Target, a metallophosphoesterase from Erysipelotrichales: MIYVMSDIHGMYDKYIEMMDLIDLKENDTLYVLGDIVDRGNGSMKILKDMMKRPNVFGIFGNHELMMADCFNIITQEITNELLDNFDEEALMKLSDWMNNGAFQTIQEFKKLSKEEQKDIIEYLMEFTAYEEVTVNGKDYLLVHAGLGDFSEEKSLMNMM

Starting minibinder, 71 residues: MSAEALARAVLLAQGDPDRLELRGVFRRESDGRVFAAIYRYDEERVYFYVIEPDGSYRQISRREYGRARLQ

Co-folded model of the target and the binder:
Amino acid sequence: MIYVMSDIHGMYDKYIEMMDLIDLKENDTLYVLGDIVDRGNGSMKILKDMMKRPNVFGIFGNHELMMADCFNIITQEITNELLDNFDEEALMKLSDWMNNGAFQTIQEFKKLSKEEQKDIIEYLMEFTAYEEVTVNGKDYLLVHAGLGDFSEEKSLMNMM
Amino acid sequence: MSAEALARAVLLAQGDPDRLELRGVFRRESDGRVFAAIYRYDEERVYFYVIEPDGSYRQISRREYGRARLQ
Repeated sequence: MIYVMSDIHGMYDKYIEMMDLIDLKENDTLYVLGDIVDRGNGSMKILKDMMKRPNVFGIFGNHELMMADCFNIITQEITNELLDNFDEEALMKLSDWMNNGAFQTIQEFKKLSKEEQKDIIEYLMEFTAYEEVTVNGKDYLLVHAGLGDFSEEKSLMNMM
Repeated sequence: MSAEALARAVLLAQGDPDRLELRGVFRRESDGRVFAAIYRYDEERVYFYVIEPDGSYRQISRREYGRARLQ
């Protein structure tokens, strides 16, 4: 069975409720269509749970892209020179992300150990812009709705 | 040799089986390669491997594992 999930926005309790309802089996696959992070206070908890599951895959949404653009800033090192080395463009990307609900995501991320932060970054860099799947002889394109210009976009929600 | 037996052999090569768990395994029909997902309790994350018919193996990314599942 192929399942599709979207619009989680850091709501860990809702994510877990959905996972319990799905009862994902080893041969099942879950695609999470971006916008996992920001707004809610459980973004890192959601990502860490997804990382434990071999059959759960992420597709980039706008919020994951904004977070990825800020990895160098939010992984601060213990040197004053690091803070002085960020250019105006990098700080403006952080400001834009902050205007889009980043506060809780950044707070959660900074509570992680350096090893956990590295694991989260590595996991997000494995996300894809789209996935092509075939169900009952029909081809589908899984994409985050806000990513724009992909060939054919179709929802697979009725496959759940 | 079955896909599960090949994946178990790779698991045992990684370390203490009490600290590891096989969480996924399948064989790709196009080339007979086996893909394994092995959870490490101390790291709380899954690692992925491709296994050749001769039993040699290498670590792969989650993305590579996911693409192989679509075959």

The site on the target takes in a helix end, loop and strand running from K48 to F57, a neighbouring segment from E26 to Y31, and a largely acidic stretch from D119 to V133. The binder faces it with three strands and its second helix. Every structure and binding outcome here is a computer prediction, and none has been measured.

All substitutions are in the binder. Each mutant is compared with the parent sequence, meaning the best design so far.

Would ordering V46E, R62E, R63Q and L70F together give a better binder than the starting design?

Result: No, a far worse one is predicted, with no reliable bound structure. In the parent, helix residues R62 and R63 hydrogen-bond to the target's backbone, R62 at M51, R53 and V56, and R63 at M125 and F127. Strand residue V46 rests against the target's K52, and helix residue L70 against its V133. Glutamate cannot donate arginine's hydrogen bonds, making R62E a plausible cause, but the four effects cannot be separated.

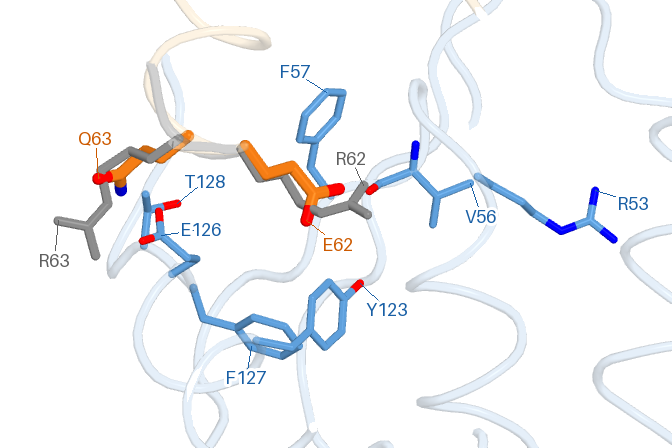
R62E and R63Q laid onto the parent's pose near the target's R53, V56, F57 and E126 to T128, with old side chains gray, new ones orange and target residues blue. These views use one predicted model apiece and draw its polar contacts as dashes; the text counts only contacts that most of the models share.

Is the mutant with E44M, R45K, F48M and Y65R predicted to strengthen or weaken binding?

Result: Predicted to weaken it greatly, leaving no dependable pose. On the parent's third strand, E44 grazes the target's K52 and R45 forms salt bridges with its D119 and E122. The binder's F48 and Y65 both lie against the target's P54. Losing two aromatic rings around that proline could matter, as could exchanging arginine's broad charged tip for lysine's single amine.

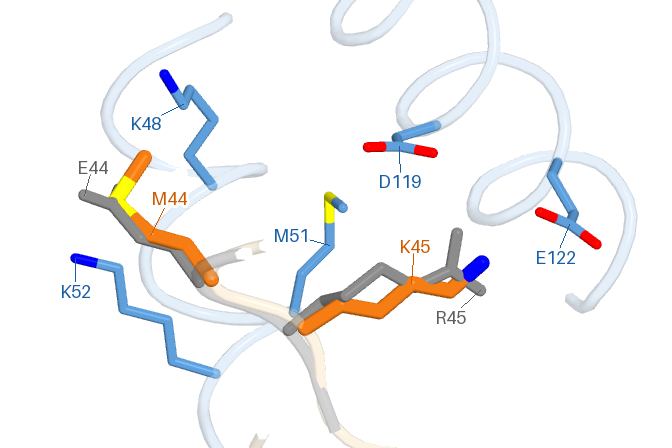
R45K and E44M laid onto the parent's pose, near the target's K48, M51, K52, D119 and E122.

Does R63F show enhanced affinity over the parent?

Result: No, predicted affinity is diminished. Phenylalanine packs against the target's F57, T128 and E131, but gives up arginine's hydrogen bonds to the backbone of M125 and F127. Elsewhere, the binder's R62 and R69 gain contacts while its Y65 leaves the target's P54. The added packing apparently does not repay the lost bonds.

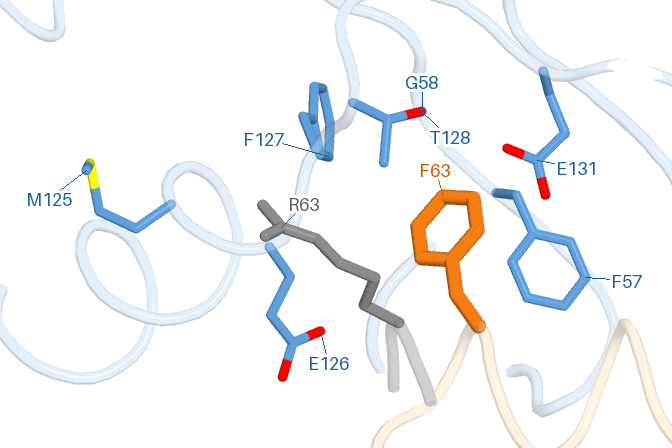
R63F beside the target's F57, M125 to T128 and E131.

With L70K, is binding tightened or loosened?

Result: Tightened, by the look of the prediction. Leucine, near the end of the second helix, offers only a nonpolar contact with the target's V133. Lysine instead makes a salt bridge with the target's E131 and a hydrogen bond to the backbone of E132. A long, positive side chain seems well suited to this acidic strand, and L70K is carried forward.

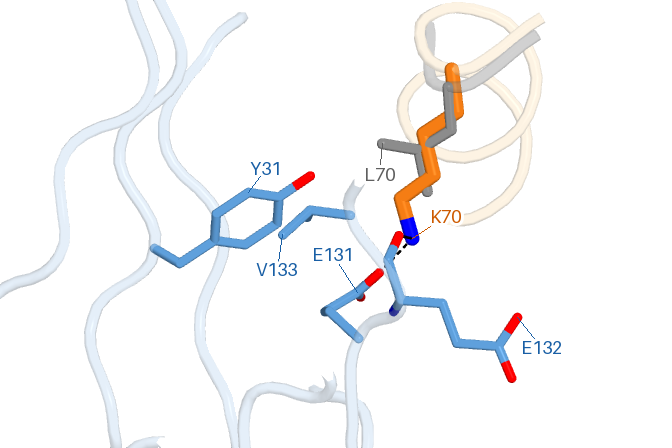
L70K beside the target's Y31, E131, E132 and V133.

Would ordering R23S with R69D give a better binder?

Result: No, it is expected to be far worse. Serine on the first strand still touches the target's P54 but loses arginine's hydrogen bond to the K52 backbone. In the helix, R69 bonds to the target's D28 backbone and T29 and packs against its F57, whereas aspartate only brushes T29. Both replacements are short, and aspartate also brings negative charge toward an acidic loop. Either could contribute.

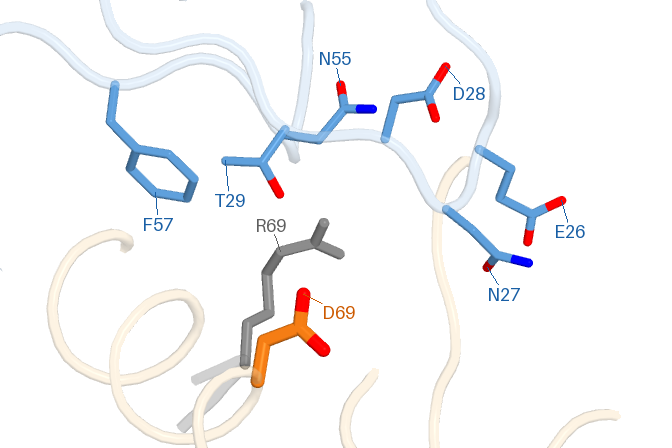
R69D near the target's E26 to T29, N55 and F57.

Is E43Q with F48L predicted to strengthen or weaken binding?

Result: Predicted to strengthen it. Loop residue 43 loses a marginal contact with the target's D119, and leucine at strand position 48 touches the target's P54 less than phenylalanine does. The gains lie elsewhere: the binder's V46 now packs against P54 and forms a backbone-to-backbone hydrogen bond with the target's M51, and its R69 reaches the target's N55. A smaller side chain may let the strand settle closer, or removing a negative charge may ease repulsion from D119. Both substitutions are carried forward.

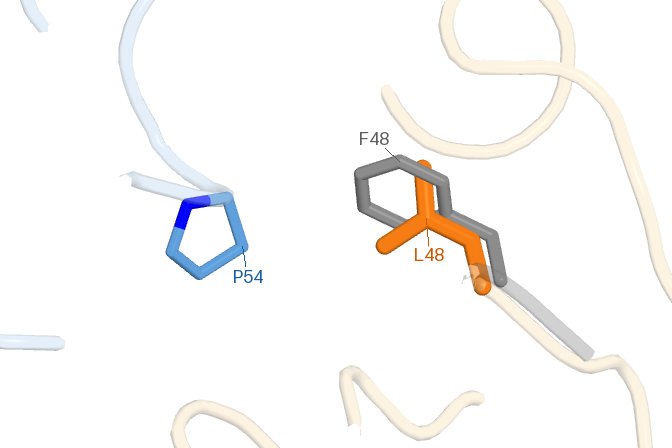
F48L beside the target's P54.

Does E44Q with E52D show enhanced affinity over the parent?

Result: No, computed affinity is comparable. Glutamine at 44 skims the target's K48 and K52, much as glutamate skims K52. The binder's position 52, on the same strand, has no lasting target contact with either acid. The parent stays.

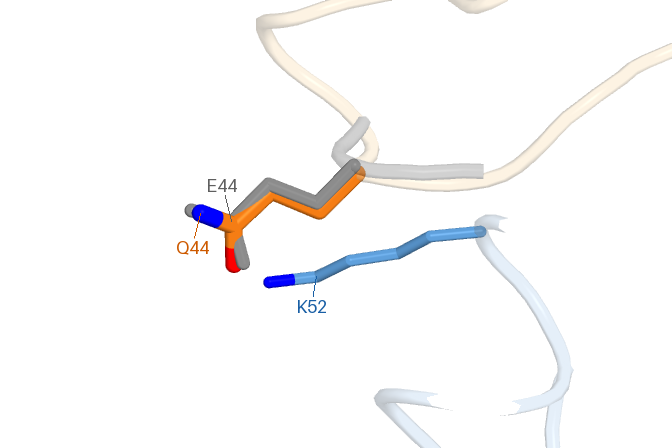
E44Q near the target's K52.

With K70L, is binding tightened or loosened?

Result: Loosened, according to the model. Restoring leucine removes the salt bridge to the target's E131 and the bond to its E132 backbone, leaving only glancing contacts with those residues, Y31 and V133. This reversal supports the inference that lysine's polar contacts account for its advantage, and K70 stays.

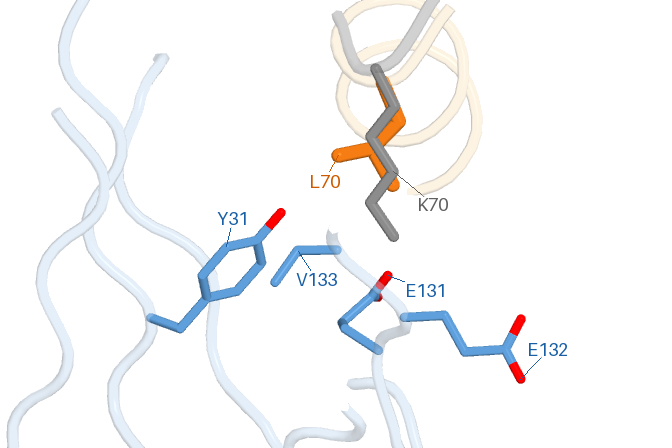
K70L beside the target's Y31, E131, E132 and V133.

Would ordering Y49F give a better binder?

Result: No, an equivalent one is predicted. Neither ring at this third-strand position makes steady contact with the target, so the tyrosine hydroxyl appears to add little to predicted binding. The parent is retained.

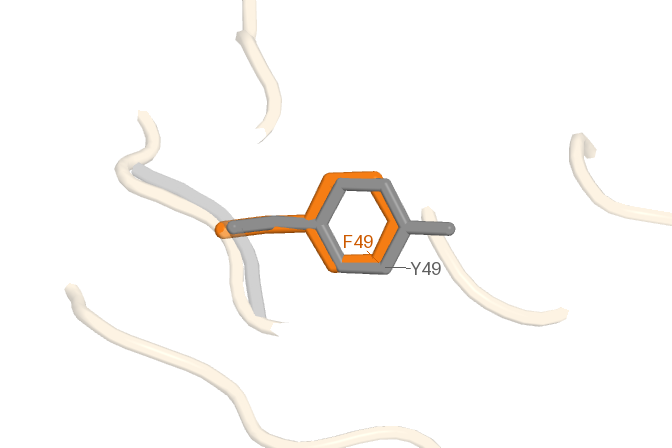
Y49F, with no target residue close enough to be drawn.

Is G66R predicted to strengthen or weaken binding?

Result: Predicted to weaken it. Glycine in the second helix barely meets the target's F57. Arginine packs against F57, hydrogen-bonds to the target's G58 backbone and T128, and forms a salt bridge with its E131. These contacts look favorable and do not explain the outcome. Crowding, or competition with the binder's K70 for E131, is only a possibility.

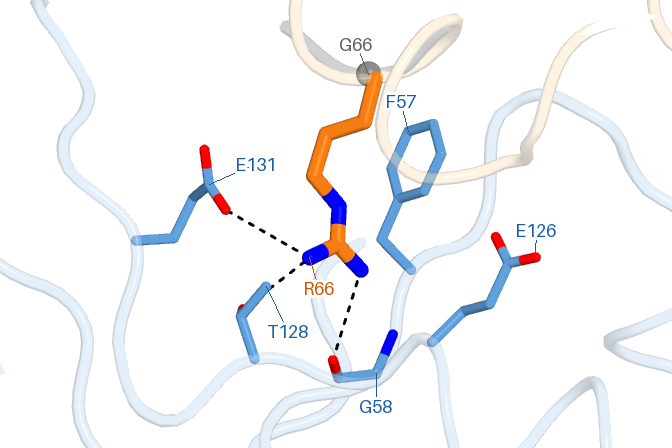
G66R among the target's F57, G58, E126, T128 and E131.

Does R33K with E44Q show enhanced affinity over the parent?

Result: No, modelled affinity is comparable. Position 33, on the second strand, keeps its positive charge and has no steady target contact either way. Glutamine at 44 again only grazes the target's K52. Neither substitution is kept.

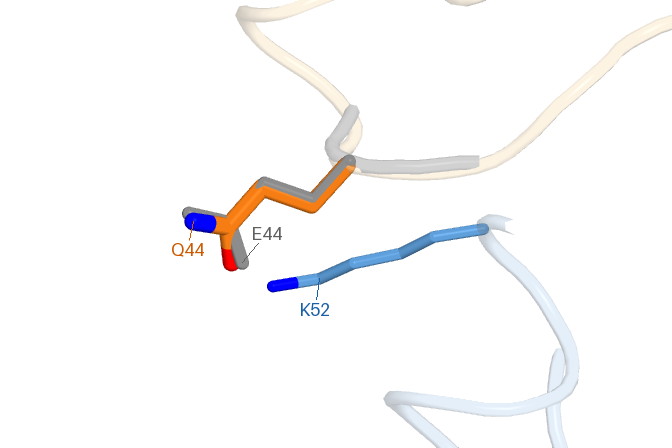
E44Q near the target's K52.

With R45K and Y65M, is binding tightened or loosened?

Result: Greatly loosened in the prediction, which finds no convincing complex. The parent's R45 pairs with the target's D119 and E122, and its Y65 lies against the target's P54. Lysine preserves charge and methionine offers a nonpolar surface, yet together they are not enough. The flat shape of the arginine tip or the tyrosine ring may matter, but both mutants that alter one position also alter the other.

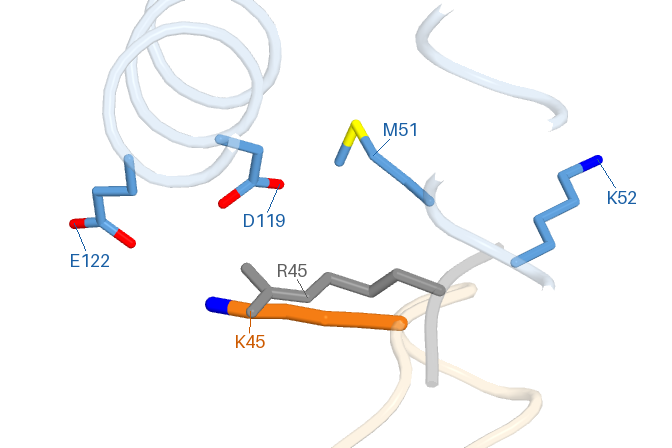
R45K near the target's M51, K52, D119 and E122.

Would ordering E44K with R62A give a better binder?

Result: No, the prediction is far worse, with no trustworthy pose. Alanine cannot reproduce R62's three bonds to the target's backbone or its packing against the target's F57 and Y123. Since E44 has only a marginal contact, R62A is the likelier cause, although lysine at 44 could also repel the target's K52.

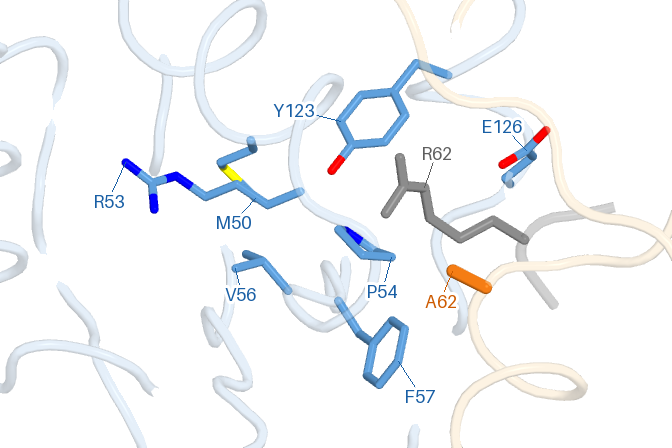
R62A near the target's M50, R53, P54, V56, F57, Y123 and E126.

Is the mutant with Y39D, L48N, R62Q and R69Q predicted to strengthen or weaken binding?

Result: Predicted to weaken it severely, and the binder cannot be placed with confidence. In the parent, strand residues Y39 and L48 offer nonpolar surface to the target's K52 and P54, respectively, and both become small and polar. Glutamines at 62 and 69 can donate hydrogen bonds, but lack the reach and charge with which the arginines engage the target's loops. No single substitution can be blamed.

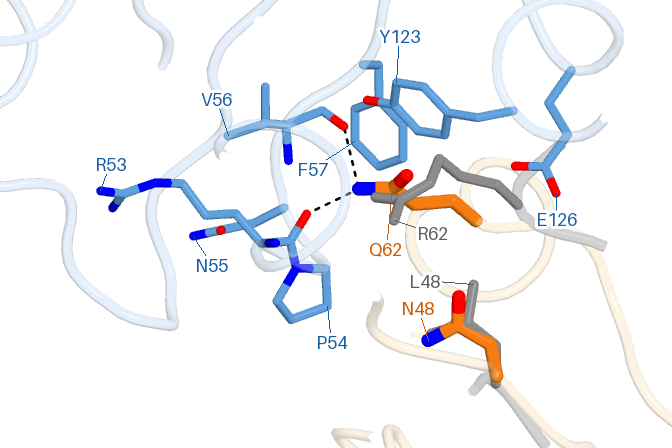
R62Q and L48N near the target's R53 to F57, Y123 and E126.

Does R23K with R69E show enhanced affinity over the parent?

Result: No, predicted affinity is sharply diminished, and no credible pose emerges. Lysine keeps R23's charge but may not reproduce its fit against the target's K52 backbone and P54. Glutamate at 69 cannot donate R69's bonds to the target's D28 and T29. As with R23S and R69D, an acid facing the acidic loop is a reasonable suspect, but position 23 changes too.

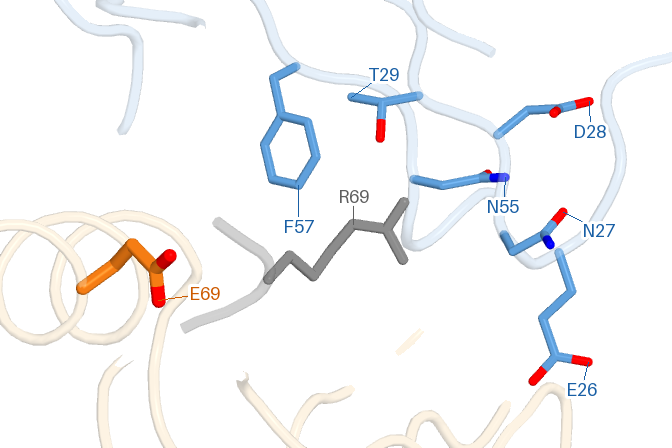
R69E laid onto the parent's pose, near the target's E26 to T29, N55 and F57.

With A9E, E44Q, Y47F and Q59E, is binding tightened or loosened?

Result: Tightened, as modelled. Position 9 in the first helix and strand positions 47 and 59 have no steady target contact before or after. Q44 now packs against and hydrogen-bonds to the target's K52, while the binder's R45 gains contact with the target's M51 and loses its salt bridge to E122. E44Q brings no gain in two earlier mutants, so it cannot take sole credit; the other substitutions may act indirectly. All four are carried forward.

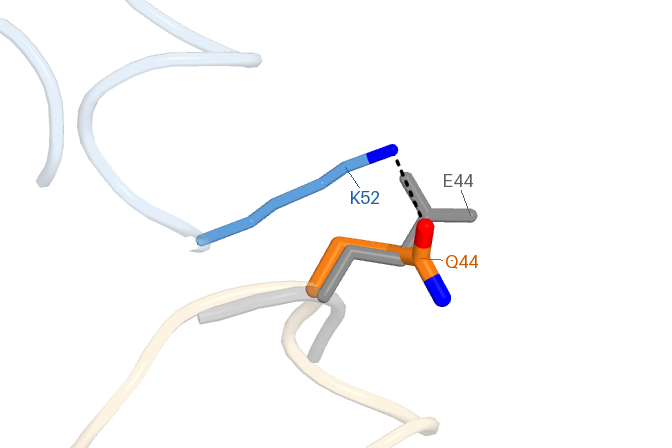
E44Q beside the target's K52.

This mutant is the best design overall. It carries A9E, E43Q, E44Q, Y47F, F48L, Q59E and L70K, and is predicted to bind far better than the start, with a confidently modelled interface.

Final sequence: MSAEALAREVLLAQGDPDRLELRGVFRRESDGRVFAAIYRYDQQRVFLYVIEPDGSYREISRREYGRARKQ

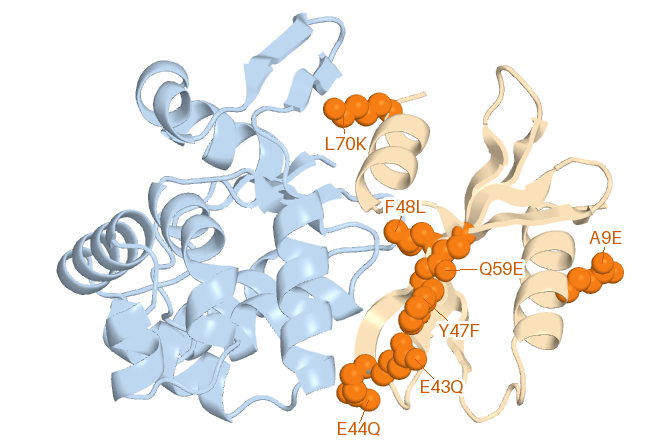
The final complex, with the target pale blue, the binder pale orange and side chains that differ from the start shown as orange spheres.

For this target, the predictions favor long, positive hydrogen-bond donors on the binder's second helix. Single substitutions support arginine at 63, facing the target's backbone at M125 to F127, and lysine at 70, facing its E131 and E132. Arginines at 62 and 69, along with strand arginines 23 and 45, also appear important: every mutant replacing one fares far worse, though always with other substitutions present.

Around the target's M51 to P54, the favored designs combine nonpolar packing from the binder's A37, Y39, V46 and Y65 with a backbone hydrogen bond from V46. Leucine suffices at 48, and neutral glutamines suit 43 and 44 in the combinations tried. Positions 33, 49 and 52 tolerate conservative changes.

The predictions argue against acids at 62 and 69, phenylalanine at 63, leucine at 70 and arginine in place of G66. They also caution against assuming that lysine can stand in for an interface arginine, or that more contacts always raise predicted affinity.